Designing a minibinder against a FLYWCH-type domain-containing protein

The target is a FLYWCH-type domain-containing protein from Flavobacteriaceae, possibly just one domain of it.

Target sequence: MVIEIRVLYNERIYIYLLTIIISLFSFQIKTTQKVFICKSTSSKRYHYKKTCRGLNRCKAEIKETTLKKAEKFGRTLCKLENK

Starting minibinder, 75 residues: PHEFVRAVRRALRGASVEEAKDIIRDAIDIVREEGVPSSTVAEVIRAINDWQDENGVDSNEIFDLKERLIDAAPN

The target's site comprises helix residues K68, K69, K72 and F73, strand residues I37 and K63, and loop residues K39, S40, T41, K44, G74 and R75. All structures and outcomes here are model predictions, and experiments might disagree. Each round changes the binder and is compared with the working design, the best so far.

Q: Round 1 is I45T/Q52Y/E67N. I45 rests against target F73, Q52 hydrogen-bonds to target T41, and E67 forms salt bridges with target K63 and K69. What happens?

A: Predicted binding is much weaker, with no reliable placement of the binder. Losing both hydrophobic bulk and negative charge may be responsible.

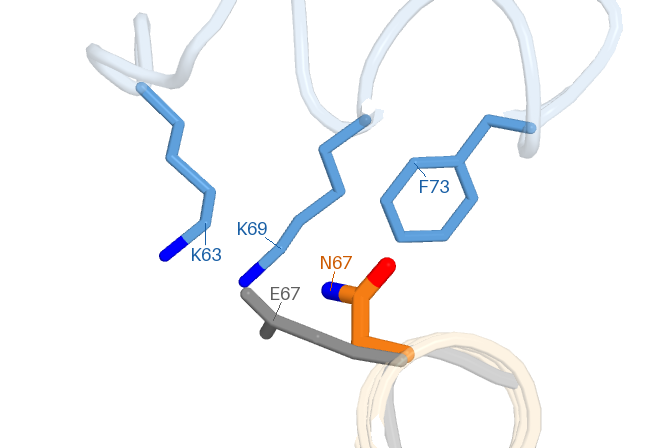
E67N overlaid on the earlier pose near target K63, K69 and F73, with old side chains gray, new ones orange and target residues blue. Dashes in these pictures mark polar contacts in a single prediction; the text goes by what most predictions agree on, which may be fewer bonds.

Q: Round 2 tries D58K/D64E. Loop residue D58 hydrogen-bonds to target S40 and T41, while D64 pairs with target K39. How does it fare?

A: By the model, it is far less likely to bind, and its position is uncertain. Lysine cannot accept hydrogen bonds as aspartate does, and may repel this lysine-rich site.

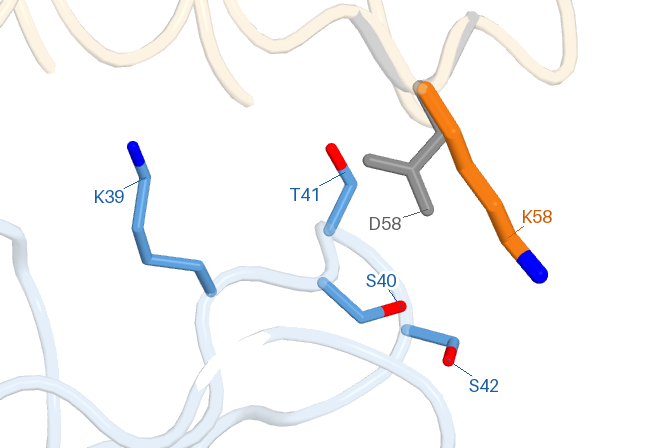
D58K overlaid near target K39, S40 and T41.

Q: Round 3 makes V57M/N60E. The V57 backbone hydrogen-bonds to target T41, and N60 grazes target K39. What follows?

A: The pair is predicted to be tolerated, without clear gain, and is not kept. M57 retains the backbone bond. E60 gains a salt bridge to target K39, perhaps offset by repulsion from target E61.

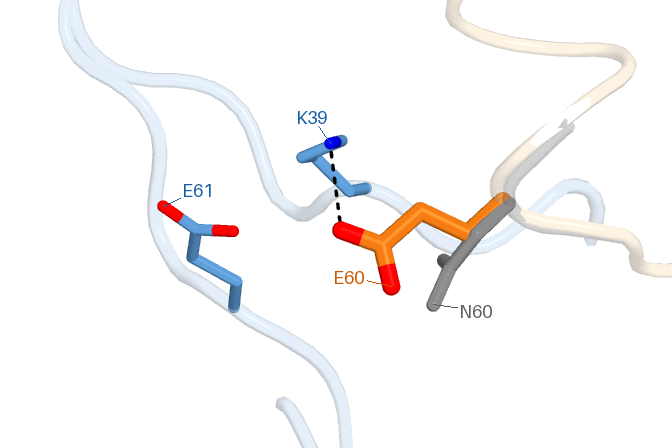
N60E beside target K39 and E61.

Q: Round 4 combines D58T/F63L/E67Y. D58 holds the target's loop, F63 lies against target I37, K39, K63 and F73, and E67 pairs with target lysines. What is the effect?

A: The changes are predicted to destabilize the complex greatly, leaving no dependable pose. Leucine may cover the patch less well than phenylalanine, and acidic groups disappear too.

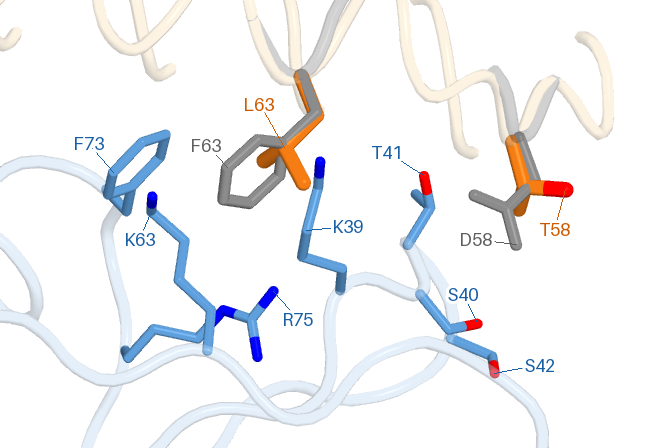
F63L/D58T overlaid near target S40, T41, K63 and F73.

Q: In round 5, D53V/E67Y/D71W replaces acids paired with target K44, K63 and K69. What results?

A: Predicted binding weakens sharply, and contacts cannot be assigned. The neutral replacements probably leave those lysines without partners.

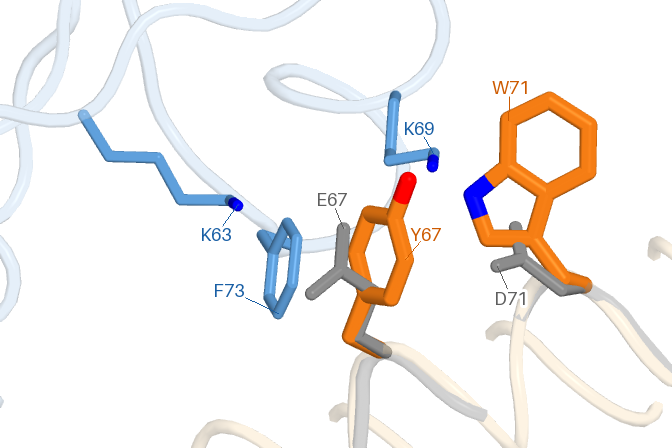
E67Y/D71W overlaid near target K63, K69 and F73.

Q: Round 6 is D53N/D71M/N75M. The aspartates pair with target K44 and K69, and terminal N75 hydrogen-bonds to target K72. How does it compare?

A: The set is predicted to be very damaging, with no settled pose. Asparagine keeps aspartate's shape, but neither it nor methionine can form a salt bridge, which may explain the loss.

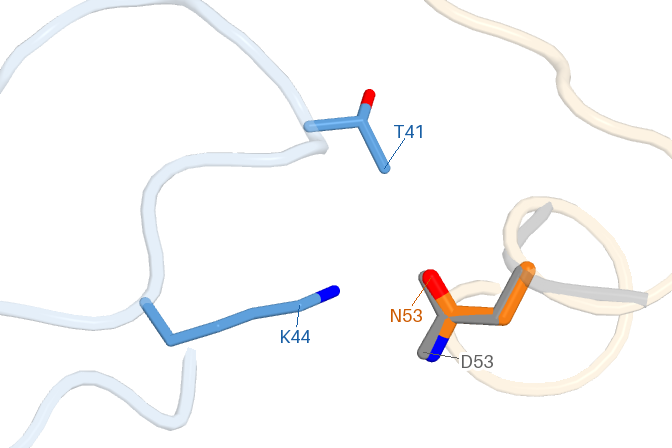
D53N overlaid near target T41 and K44.

Q: Round 7 tests S38E/D53Q/D58T. S38 brushes target K72, D53 pairs with target K44, and D58 bonds to target S40 and T41. What happens?

A: The model finds binding much less likely and cannot place the binder reliably. An added acid elsewhere apparently does not replace those facing the target's loop.

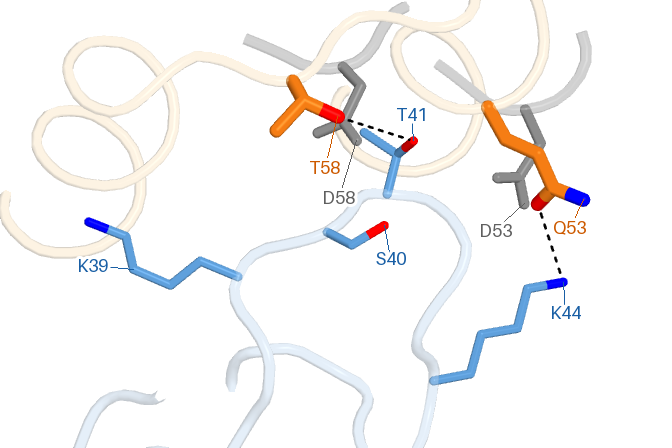
D58T/D53Q near target S40, T41 and K44.

Q: Round 8 makes D53E/I70V. D53 pairs with target K44, and I70 sits against target K72 and F73. What is the outcome?

A: Predicted binding is far weaker, and the pose is unresolved. Charge is conserved, so fit may matter: glutamate is one carbon longer and valine one smaller. Either could be responsible.

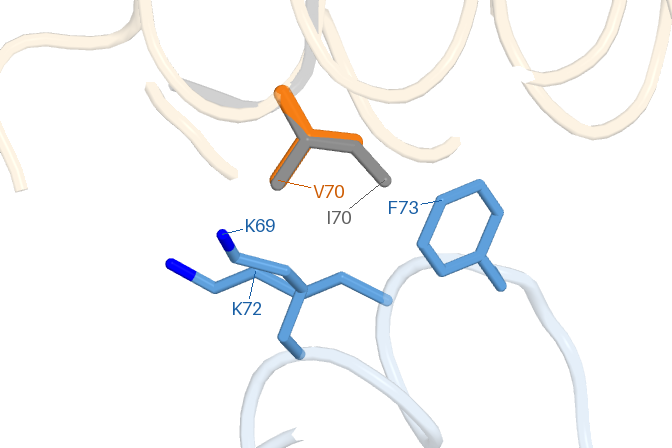
I70V overlaid near target K69, K72 and F73.

Q: Round 9 tries V57I/D58P/N75F, at residues that hydrogen-bond to target T41, S40 and K72. How does it do?

A: It is predicted to destabilize the complex severely, with no trustworthy contacts. Proline lacks both a carboxylate and a backbone NH, so it may disrupt the loop's hydrogen bonds.

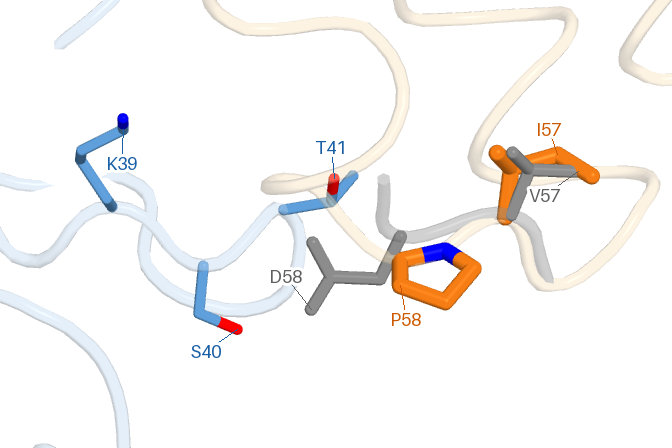
D58P/V57I overlaid near target K39, S40 and T41.

Q: Round 10 is E3W/E19D/Q52E. E3 and E19 have no lasting target contact, while Q52 touches and hydrogen-bonds to target T41. What follows?

A: Predicted binding is stronger, and this becomes the working design. W3 and D19 stay off the interface. E52 still touches target T41 but loses the hydrogen bond, and D58 now holds only that threonine's backbone, along with target S40. These contacts do not explain the gain, though extra negative charge may suit the site.

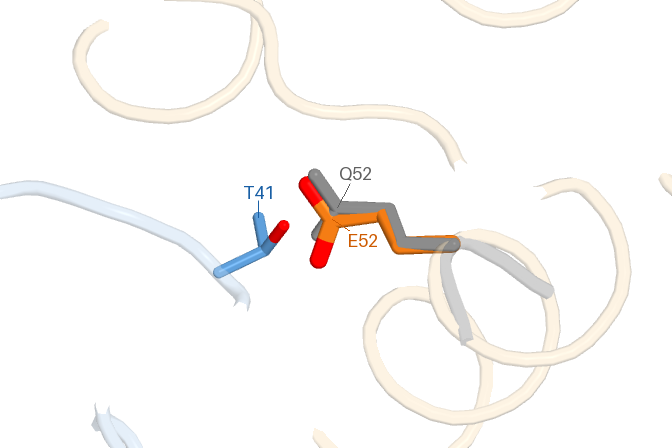
Q52E beside target T41.

Q: Round 11 makes S38D/E52R. S38 now hydrogen-bonds to target K72, and E52 leans on target T41. What is the effect?

A: The pair is predicted to be highly damaging, leaving the binder's position unclear. Arginine may be repelled by target K44, though S38D could also contribute.

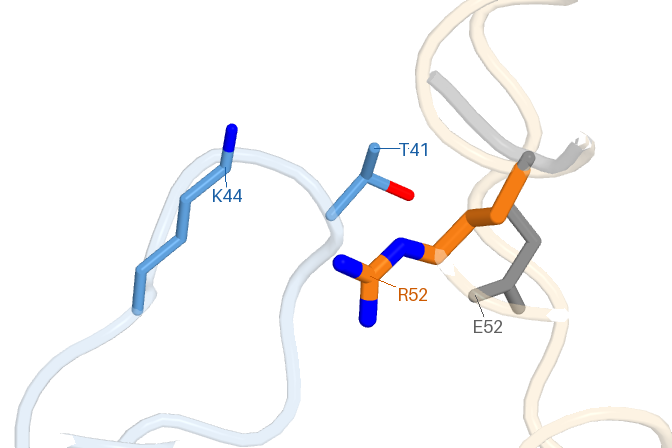
E52R near target T41 and K44.

Q: Round 12 combines D58R/F63D/D71W. D58 bonds to the target's loop, F63 covers target I37 and F73, and D71 pairs with target K69. What results?

A: Binding becomes far less likely by the model, with no credible pose. Aspartate probably suits the hydrophobic patch poorly, and the other changes remove acids from their partners.

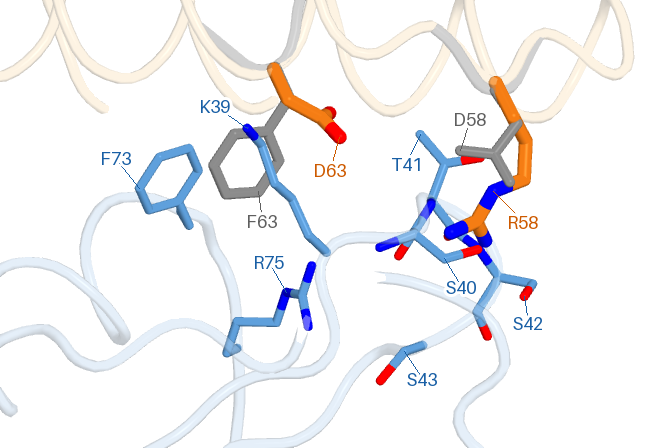
F63D/D58R overlaid near target S40, T41 and F73.

Q: Round 13 tests D58P/D71N. D58 bonds to target S40 and the T41 backbone, and D71 pairs with target K69. How does it fare?

A: Predicted binding drops steeply, and no firm pose emerges. Losing a carboxylate at each end of the interface is a plausible cause.

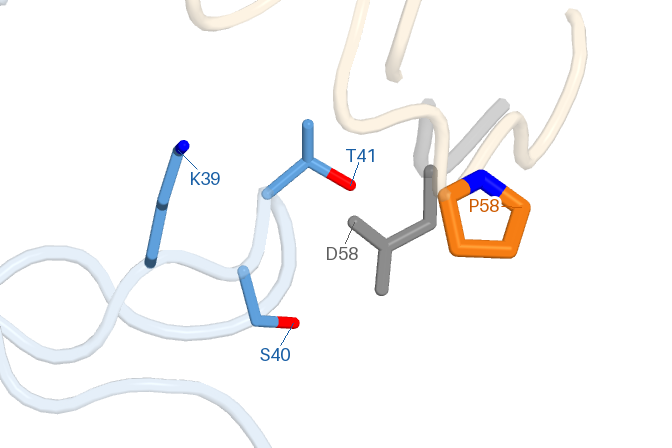
D58P overlaid near target K39, S40 and T41.

Q: Round 14 is E52I/D53A/V57L. E52 and the V57 backbone contact target T41, and D53 pairs with target K44. What happens?

A: The changes are predicted to destabilize the complex greatly, and its arrangement is uncertain. Nonpolar side chains likely match this polar, positively charged loop badly.

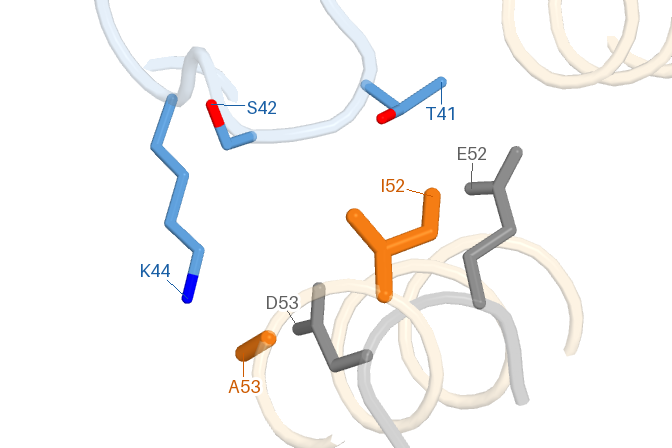
E52I/D53A near target T41, S42 and K44.

Q: Round 15 tries I45E/E52R/I70L. Both isoleucines lie against target F73, and E52 touches target T41. How does it compare?

A: The model rates it much less likely to bind and gives no dependable contacts. A charge against the aromatic ring, arginine near target lysines or leucine's different branching could each hurt.

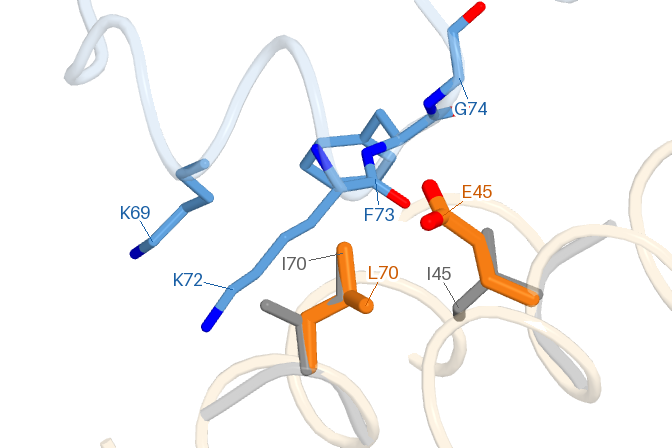
I70L/I45E overlaid near target K72, F73 and G74.

Q: Round 16 makes E33R/S39N, in the binder's second and third helices. Neither residue contacts the target consistently. What follows?

A: The pair is predicted to be advantageous and joins the working design. Neither new residue makes a lasting target contact, so the interface offers no explanation.

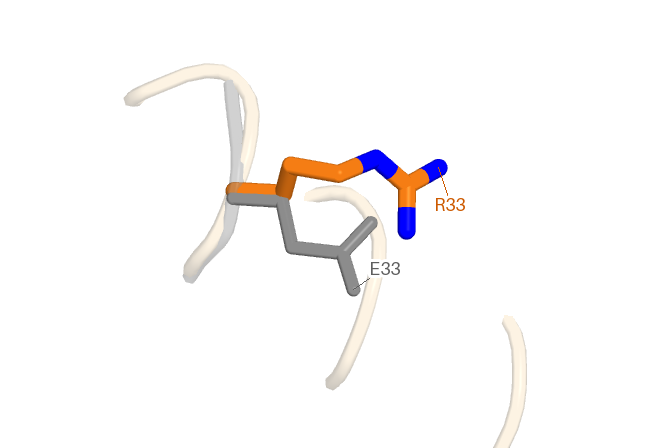
E33R, with no target residue close enough to draw.

Q: Round 17 combines I45Y/E52D/F63I. I45 and F63 both meet target F73, and E52 touches target T41. What is the outcome?

A: Predicted binding is much weaker, without a reliable pose. Tyrosine may crowd position 45, while the smaller residues at 52 and 63 may fall short of their partners.

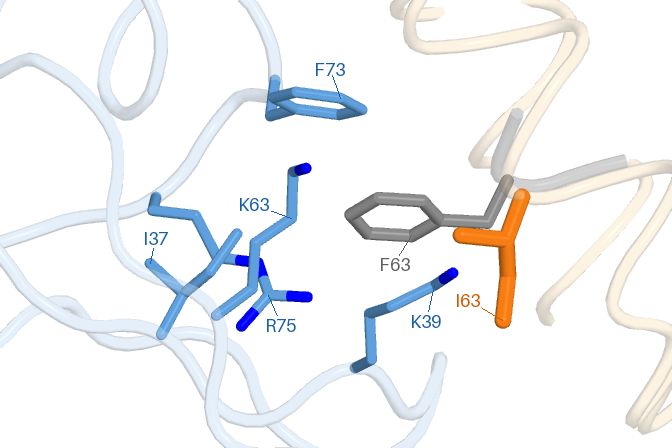
F63I overlaid near target I37, K39, K63 and F73.

Q: Round 18 is S38G/I45M/A47N. S38 grazes target K72, I45 rests on target F73, and A47 has no stable contact. How does it do?

A: By the model it is more likely to bind, and all three changes are carried forward. G38 still grazes target K72, N47 stays off the interface, and M45 lies against target F73. The binder's N75 gains backbone hydrogen bonds to target K68 and K72. Flexible methionine may fit the ring well, but its contribution is not isolated.

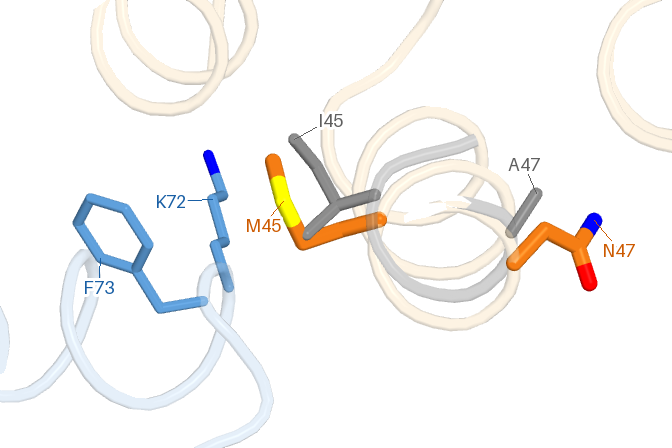
I45M/A47N with target K72 and F73.

Q: Round 19 tests E52D/K66A/D71E. E52 touches target T41, K66 lies along target F73, and D71 pairs with target K69. What results?

A: The set is predicted to be very damaging, and the binder cannot be placed with confidence. Alanine removes cover from the ring, and altering the acids' lengths may misplace their charges.

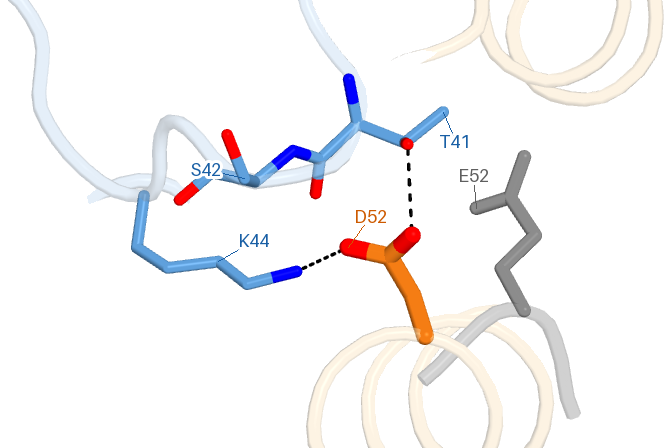
E52D near target T41, S42 and K44.

The best design comes from round 18 and carries E3W/E19D/E33R/S38G/S39N/I45M/A47N/Q52E. Its predicted binding is far stronger than the starting design's, with a confidently modelled interface.

Final sequence: PHWFVRAVRRALRGASVEDAKDIIRDAIDIVRREGVPGNTVAEVMRNINDWEDENGVDSNEIFDLKERLIDAAPN

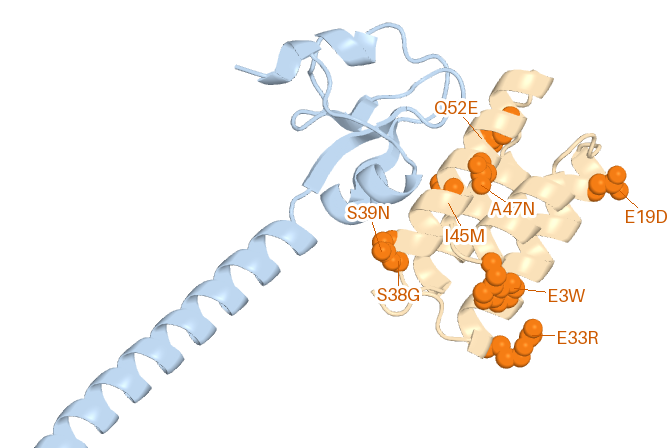
The final complex, with the target pale blue, the binder pale orange and side chains that differ from the start as orange spheres.

The predictions favor a binder that surrounds target F73 with nonpolar surface: methionine or isoleucine at 45, phenylalanine at 63, isoleucine at 70 and the carbon chain of K66. Binder N49 hydrogen-bonds to that target residue's backbone.

Around this core, they favor acids facing the target's lysines: binder D53 for K44, D64 for K39, E67 for K63 and K69, and D71 for K69. Binder D58, E52 and the V57 backbone hold the target's S40–T41 loop, while the N75 backbone reaches target K68 and K72.

The modelled results argue against neutralizing these acids, putting positive charge at 52 or 58, or shrinking the side chains around target F73. Even conservative swaps appear risky. Because every round changes several residues, these preferences describe a pattern rather than the effect of any single position.